Biochemist: The target is shikimate kinase from Thermodesulfobacteriota, possibly just one domain of it, and the binder is a nanobody, numbered sequentially along its chain.

Target sequence: MKNVVLTGYRCTGKTSVGRGLATRLRRPFFDTDDLVRERTGMSVRRIVAEQGWASFRAVEKAVIADLASMQGAVVALGGGAVLDPENAAAVKENGRVIWLVADARTIVARMGEDPVSASQRPSLRGTDRLTETVQVLSERTPVYRAAADFTVDTTGKTVDDIAAEIDGFLARIPDMTPPGGTDPCGS

Starting nanobody: QVQLQESGGGLVQTGGSLRLSCKASGRTSDIYYMAWSRQAPGKQREFVASIFSENGITYYSGSVKGRFTVSRDNAKETVYLQMNDLKPEDSAVYYCAAGLDVTMSLSGSHYDYWGRGTQVTVSS

Predicted complex (target, then binder):
């Protein structure tokens, strides 16, 4: 039974949707950033600050390789994970990849719930965040699209709505059915 | 309000086998998965194996994969750990654990309910 893999930029709801979907499917849920934290004892931000991006990406890749070898899990990927072609290939080989989409303004609004310290530029009324978000999305969208088997726009939807939409997609794919199960029941 | 009770630990020779049991009682319908964790003296608790209640999907740490098998008897509310080809480094207190939501730790430390543990000692 293949994994369900959620990808997309930060603040698109991967963890919340992933947990909700896993609950509906009665499957285990994993978040790669959480597993990196468990493996290292450090937050992603701290790893990057103290050891650099290359160190973080190496641990992230090891976590993804472990998860890709599993069966029947729901996995939320870090926003940059699929930029590495080896990670993308690993998750696609044994999984169905769902791209969670939100527009840049929605993403920035979700980020804006962070009480940003005075050391950042608070007088920029979200413009630097919005400009960065638009640029990163533009750069990453082709990669997310190429990885995805299914795309869900999260804008204006609840976690339950999005999980139900994904569940409906998965129900039409035979390799998402439990082993030895042929469902004889039609709707 | 879940209680977990391990049994089956003991002393065994290198290369031998043991089967651990963990019986769950109380509000067992809330359990999403059961897991085995172990702790050797002076070491951190580590993940061994897990089994998901509804679909029977199993996960193993790399150190035990191919030697250990986790299984479940739903009628008895019991999970088993069959340990084959035991090595001295498998010596530890083995804990049964249960998770009440779908999020599962692979560190072996972040579960909702724990048993008291059962000692496994592998002699050379």
């Amino acid at each position: 039974m293949k994994n369900v893999v959620l990808t997309g930029y930060r603040c698109t709801g991967k963890t919340s949707v992933g947990r909700g979907l896993a609950t509906r499917l009665r499957r285990p849920f994993f978040d790669t950033d959480d597993l990196v934290r468990e493996r290292t004892g450090m937050s992603v931000r701290r790893i990057v600050a103290e050891q650099g991006w290359a160190s973080f990406r190496a641990v992230e890749k090891a976590v993804i390789a472990d998860l890709a070898s599993m069966q029947g899990a729901v996995v939320a990927l870090g926003g940059g994970a699929v930029l590495d072609p080896e990670n993308a290939a690993a998750v696609k080989e044994n999984g169905r990849v769902i791209w969670l989409v939100a527009d840049a303004r929605t993403i920035v609004a979700r980020m804006g719930e962070d009480p940003v310290s005075a050391s950042q530029r608070p007088s920029l009324r979200g413009t630097d965040r919005l400009t960065e978000t638009v640029q990163v999305l533009s750069e990453r969208t082709p990669v997310y699209r190429a990885a995805a088997d299914f795309t869900v726009d999260t804008t204006g939807k609840t976690v339950d709505d999005i999980a139900a939409e994904i569940d409906g997609f998965l129900a039409r794919i035979p390799d998402m059915t439990p082993p030895g199960g042929t469902d004889p029941c039609g709707s | 309000q879940v209680q977990l009770q391990e049994s089956g630990g003991g002393l065994v020779q290198t290369g031998g086998s043991l089967r651990l049991s963990c019986k769950a009682s109380g509000r067992t319908s809330d359990i999403y998965y059961m897991a085995w964790s172990r702790q050797a003296p002076g070491k951190q608790r580590e993940f061994v194996a897990s089994i998901f209640s509804e679909n029977g999907i199993t996960y193993y740490s790399g150190s035990v994969k191919g030697r250990f098998t986790v299984s479940r008897d739903n009628a008895k509310e019991t999970v088993y750990l069959q340990m084959n080809d035991l090595k001295p480094e498998d010596s530890a207190v083995y804990y049964c654990a249960a998770g009440l939501d779908v999020t599962m730790s692979l560190s072996g430390s972040h579960y909702d309910y724990w048993g008291r543990g059962t000692q496994v000692t592998v002699s050379s």

Where is the site?

Structural biologist: The nanobody's CDR3 pairs backbone to backbone with the target's strand at Phe29 and reaches helical Glu38, while CDR2 covers the target loops around Pro28 and Gly72. All structures and binding effects here are computed predictions, not experimental measurements.

Biochemist: What does Tyr59→Val/Thr103→Ser/Ser105→Asp/Ser107→His do to the nanobody?

Structural biologist: It is predicted to impair binding severely, leaving no reliable pose. In CDR2, Tyr59 originally rests against the target's Pro28 and Met70, which valine may struggle to reach. In CDR3, Ser105 hydrogen-bonds to the target's Glu38, which could repel aspartate. No single mutation can be blamed, and the start remains the working design.

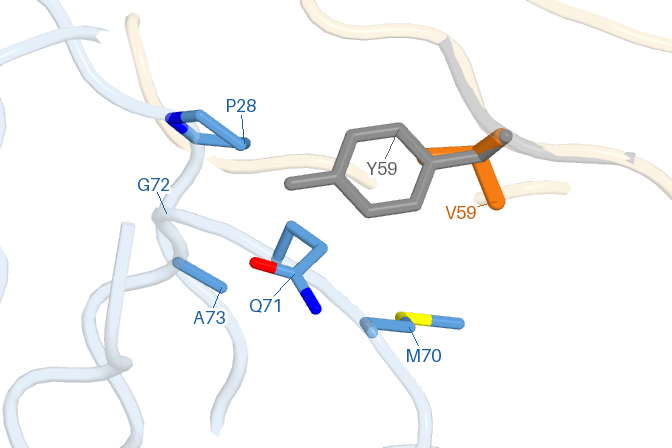
Tyr59→Val laid onto the earlier pose near target Pro28 and Met70, with the old side chain gray, the new orange and target residues blue. These views use one predicted model apiece and draw its polar contacts as dashes; the discussion ignores those that don't recur across predictions.

Biochemist: And Phe52→Tyr/Ile57→Val, both in CDR2?

Structural biologist: That pair is predicted to impair binding. Tyr52 keeps the target's Arg27 and Pro28 but loses Arg26. The shorter Val57 gives up the target's Met1 and Gly72, only grazing Gln71, and the binder's Val102 stops packing against target Phe29. The looser fit probably explains the setback.

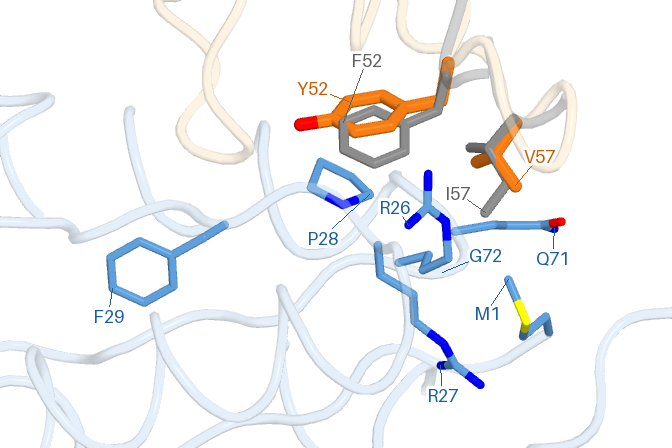
Phe52→Tyr/Ile57→Val beside target Arg26, Pro28 and Gln71.

Biochemist: How about Ser53→Leu/Met104→Ile/Leu106→Thr/Ser107→Arg?

Structural biologist: This variant is predicted to improve binding and becomes the working design. In CDR3, Ile104 retains the backbone bond to target Phe29 and adds packing with Pro28. Thr106 trades leucine's hydrophobic contacts for extra hydrogen bonding to target Glu38. Arg107 lies against that glutamate, though near the target's like-charged Arg37. Position 53 in CDR2 makes no lasting contact either way.

The binder's Tyr59 also leaves target Pro28 for Leu35 and Arg39, framework Lys65 forms a salt bridge with target Asp66, and the binder's Asn55 loses its bond to target Arg26. The credit can't be divided among the mutations.

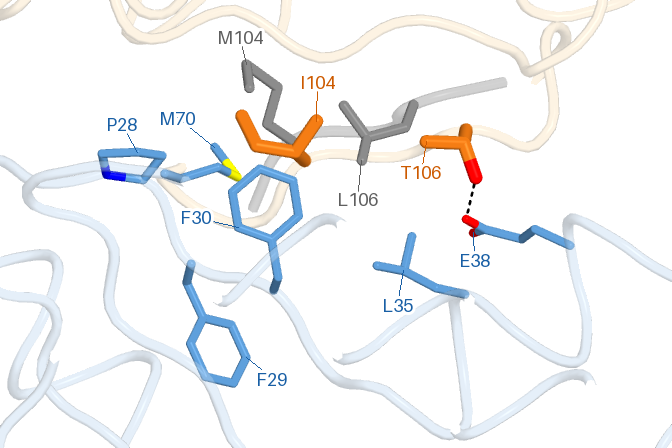
Leu106→Thr and Met104→Ile with target Pro28, Phe30 and Glu38.

Biochemist: What happens with Asp101→Gln/Val102→Leu in CDR3?

Structural biologist: Binding is predicted to be badly impaired, with no dependable pose. Glutamine cannot reproduce Asp101's salt bridge to the target's Arg19. Val102 fits against target Ala22 and Thr23 while its backbone bonds to Phe29, so a longer leucine might disturb that pairing.

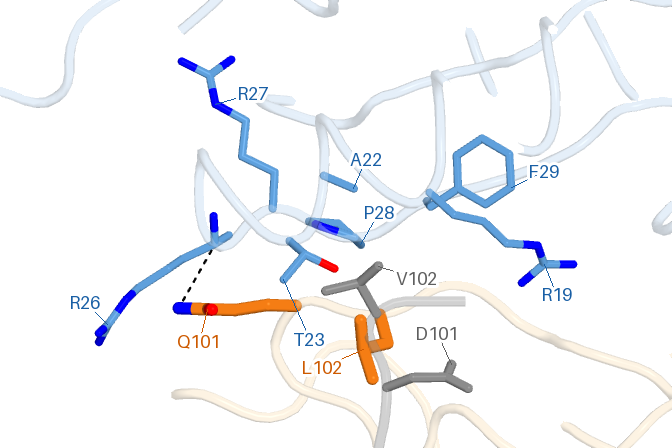
Val102→Leu and Asp101→Gln near target Arg19, Ala22 and Phe29.

Biochemist: Suppose CDR2 carries Phe52→Leu/Tyr59→Gly.

Structural biologist: That is predicted to impair binding greatly, and no convincing complex emerges. Phe52 spreads over the target's Arg26, Arg27 and Pro28, while Tyr59 lies against target Phe30 and Leu35 and hydrogen-bonds to Arg39. Removing both rings probably strips away too much contact surface.

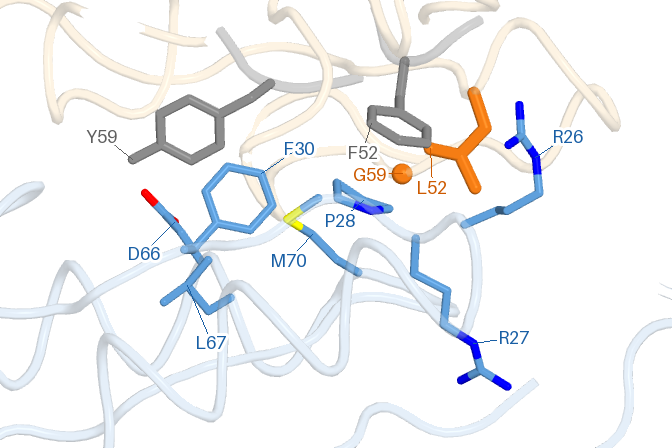
Phe52→Leu/Tyr59→Gly by target Arg26, Pro28 and Phe30.

Biochemist: And Tyr32→Asp/Phe52→Leu/Ser105→Leu/Thr106→Asp?

Structural biologist: These are predicted to impair binding sharply, with the pose left uncertain. Tyr32 in CDR1 only brushes target Thr23, as Ser105 does Glu38 in this model. Likelier causes are losing Phe52's ring and replacing Thr106, which hydrogen-bonds to the target's Glu38, with a like-charged aspartate.

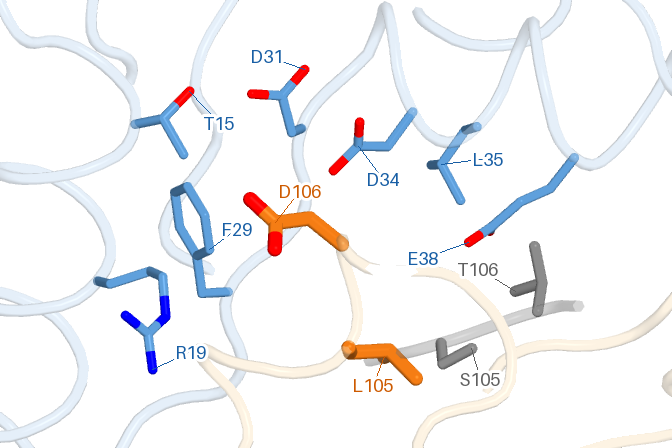
Thr106→Asp and Ser105→Leu laid onto the earlier pose near target Asp34, Leu35 and Glu38.

Biochemist: What about Ile57→Leu/Tyr59→Val/Asp101→Trp/Ile104→Tyr?

Structural biologist: The set is predicted to impair binding heavily and gives no trustworthy pose. It removes Tyr59's hydrogen bond to target Arg39 and Asp101's salt bridge to target Arg19. Tyrosine may also be too bulky where Ile104 nestles against the target's Pro28 and Phe30.

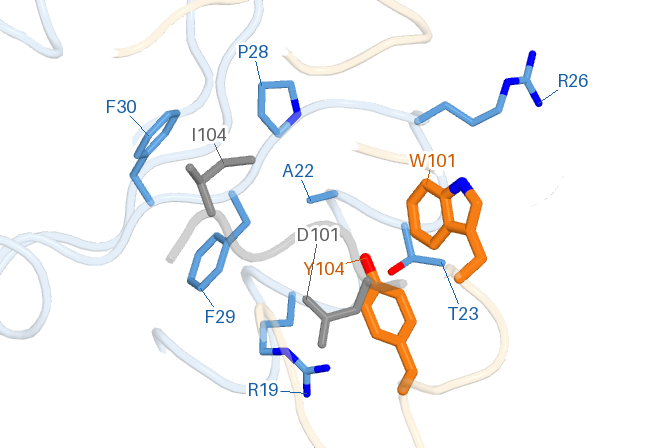
Ile104→Tyr and Asp101→Trp laid onto the earlier pose near target Arg19, Pro28 and Phe30.

Biochemist: How does Phe52→Trp/Ile57→Leu fare?

Structural biologist: It is predicted to impair binding. Trp52 keeps phenylalanine's contacts and hydrogen-bonds to the backbone of target Arg26, while Leu57 exchanges target Gly72 for Phe30, Met70 and Gln71. However, the binder's Ile104 loses its backbone bond to target Phe29. Gains in CDR2 may not compensate for disrupted strand pairing in CDR3.

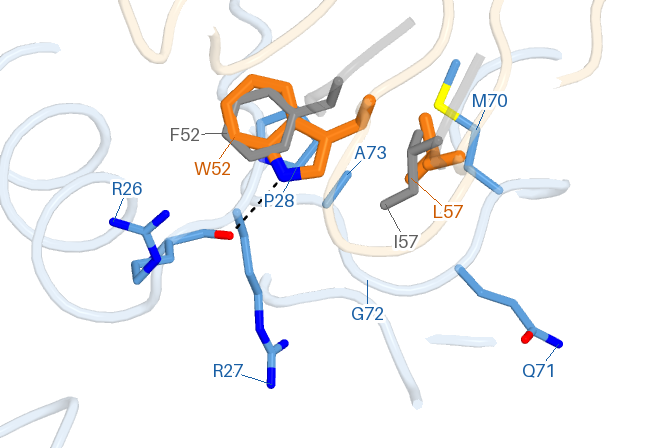
Ile57→Leu and Phe52→Trp against target Arg26, Pro28 and Met70.

Biochemist: And Phe52→Tyr/Asn55→Leu/Ile57→Leu/Ile104→Leu?

Structural biologist: Together they are predicted to impair binding drastically, and the nanobody has no clear placement. Asn55 in CDR2 only skims the target, but positions 52, 57 and 104 all touch target Pro28. Reshaping them at once might spoil the fit around that ring, though even that is a guess without a pose.

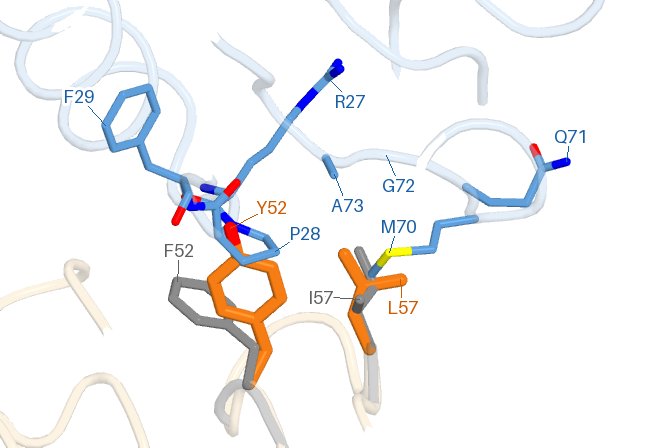
Phe52→Tyr and Ile57→Leu laid onto the earlier pose near target Pro28 and Gly72.

Biochemist: What comes of Ile31→Val/His110→Ala, in CDR1 and CDR3?

Structural biologist: The pair is predicted to improve binding, making it the working design. Neither position contacts the target consistently, before or after. Elsewhere, the binder's Ile57 gains target Ala73, and its Arg107 no longer sits near target Arg37. Less charge repulsion could help, but the contacts don't show how these mutations bring it about.

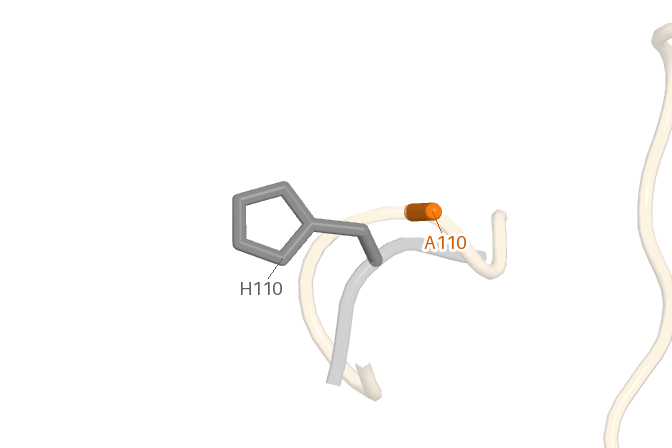
His110→Ala, with no target residue close enough to draw.

Biochemist: How about Tyr32→Leu/Ile57→Val?

Structural biologist: Binding is predicted to stay essentially unchanged, so the working design stands. Leu32 loses a faint touch with target Thr23, and Val57 keeps target Pro28, Met70 and Gly72 but not Ala73. The binder's Asn55 gains a hydrogen bond to the backbone of target Gly72, while its Ser105 loses the bond to target Glu38. Those changes may cancel.

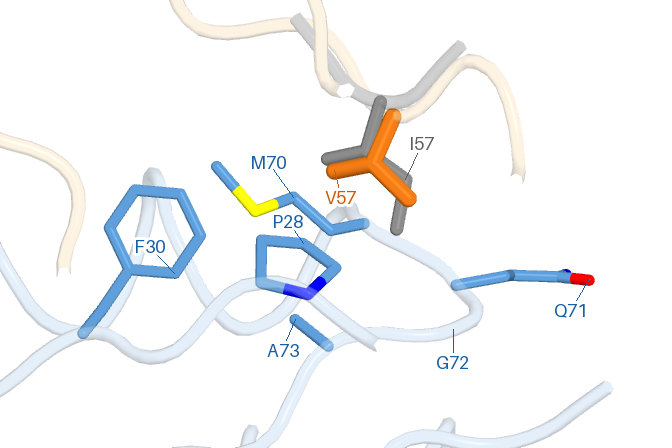
Ile57→Val among target Pro28, Met70 and Gly72.

Biochemist: And Ile104→Thr/Ser105→Thr in CDR3?

Structural biologist: That variant is predicted to impair binding substantially. The hydrogen bonds to target Phe29 and Glu38 survive, but the smaller, more polar Thr104 loses target Pro28. The binder's Ile57 also lets go of target Met70 and Ala73, and its Arg107 is back near target Arg37. Hydrogen bonds alone seem insufficient without the hydrophobic packing.

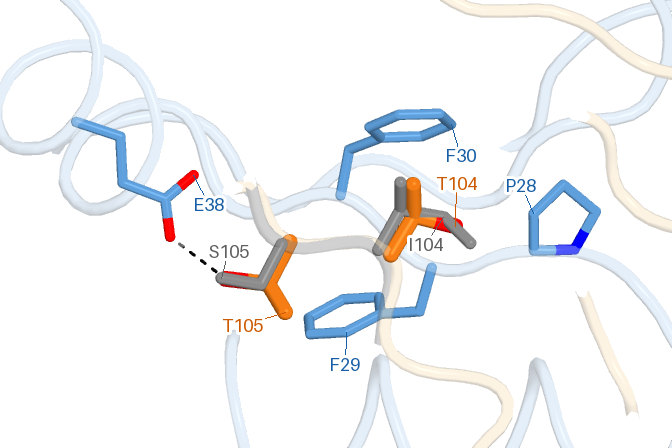
Ile104→Thr/Ser105→Thr with target Pro28, Phe30 and Glu38.

Biochemist: What does Phe52→Trp/Val102→Ile/Ile104→Met/Thr106→Asp do?

Structural biologist: It is predicted to impair binding profoundly, with no credible pose. Both binder residues that pair with target Phe29, Val102 and Ile104, change shape, although methionine makes that pairing in the starting design. Aspartate at 106 again faces the target's Glu38, so repulsion is a plausible contributor.

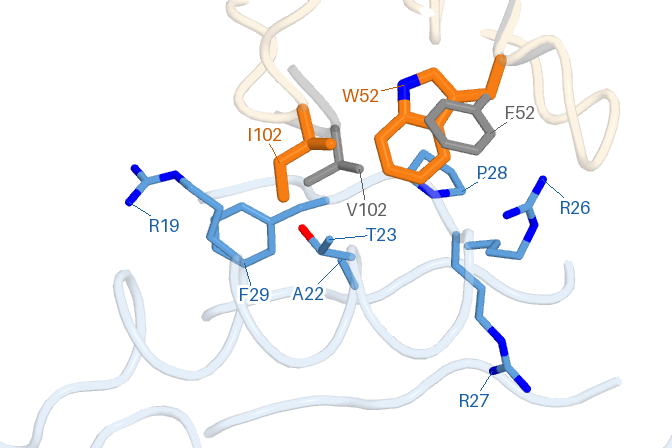
Val102→Ile and Phe52→Trp laid onto the earlier pose near target Ala22, Arg26 and Phe29.

Biochemist: And Asp101→Ser/Arg107→Tyr?

Structural biologist: This combination is predicted to impair binding. Asp101 now only grazes target Arg19, and serine makes no lasting contact. Tyr107 still leans on target Glu38 but cannot form the salt bridge that Arg107 makes in this model. Losing complementary charges is the likely cost.

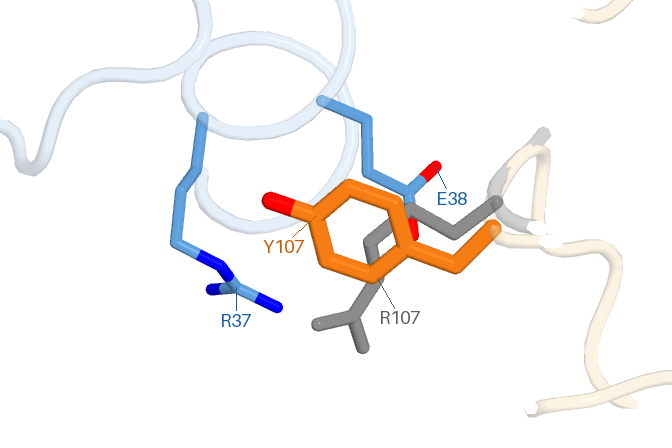
Arg107→Tyr beside target Arg37 and Glu38.

Biochemist: What about Ile57→Val/Gly108→Ala?

Structural biologist: Those mutations are predicted to improve binding and are carried forward. Val57 keeps target Pro28 and Met70, exchanging Gly72 and Ala73 for Phe30, and the binder's Asn55 again bonds to the backbone of target Gly72. Ala108 has no steady contact, like the glycine it replaces, but might stiffen CDR3. Valine at 57 accompanies worse, unchanged and better predictions, so its value seems to depend on context.

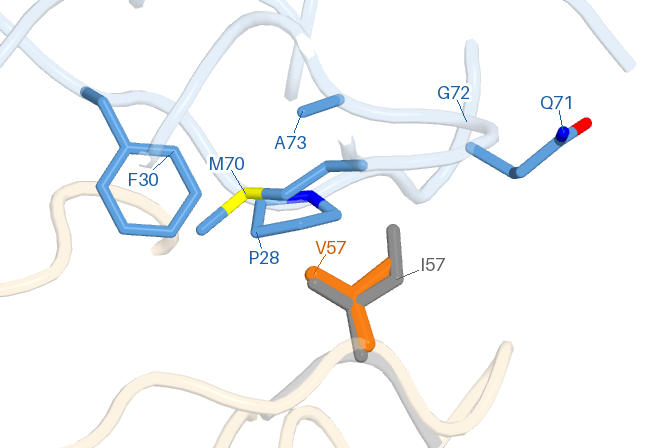
Ile57→Val with target Pro28, Phe30 and Met70.

Biochemist: Which design is best overall?

Structural biologist: That one, which is predicted to bind far better than the start and has a confidently modelled interface. It carries Ile31→Val/Ser53→Leu/Ile57→Val/Met104→Ile/Leu106→Thr/Ser107→Arg/Gly108→Ala/His110→Ala.

Final sequence: QVQLQESGGGLVQTGGSLRLSCKASGRTSDVYYMAWSRQAPGKQREFVASIFLENGVTYYSGSVKGRFTVSRDNAKETVYLQMNDLKPEDSAVYYCAAGLDVTISTRASAYDYWGRGTQVTVSS

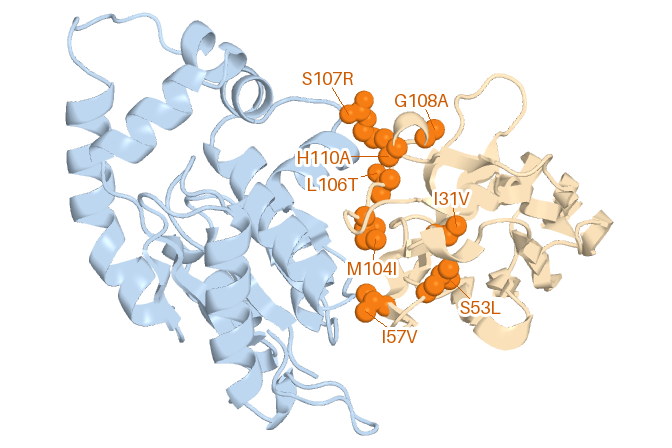
The whole final complex, with the target pale blue, the binder pale orange and side chains that differ from the start as orange spheres.

Biochemist: So what does this target want from a binder?

Structural biologist: The predictions favor a CDR3 whose backbone pairs with target Phe29 through compact, hydrophobic Val102 and Ile104. At the target's Glu38, they favor small hydroxyl residues at binder positions 105 and 106, with arginine at 107.

In CDR2, they favor Phe52 over the target's Arg26 to Pro28, a small branched residue at 57, and Tyr59 reaching across target Phe30, Leu35, Leu67 and Met70 to bond with Arg39. Around the edge, the binder's Glu54 and Lys65 pair with the opposite charges of target Arg26 and Asp66.

They disfavor variants that put acids near target Glu38, replace the binder's Phe52, Tyr59 or Asp101, or loosen the strand pairing and the packing around target Pro28. Every variant combines mutations, so these preferences are inferences from groups of changes.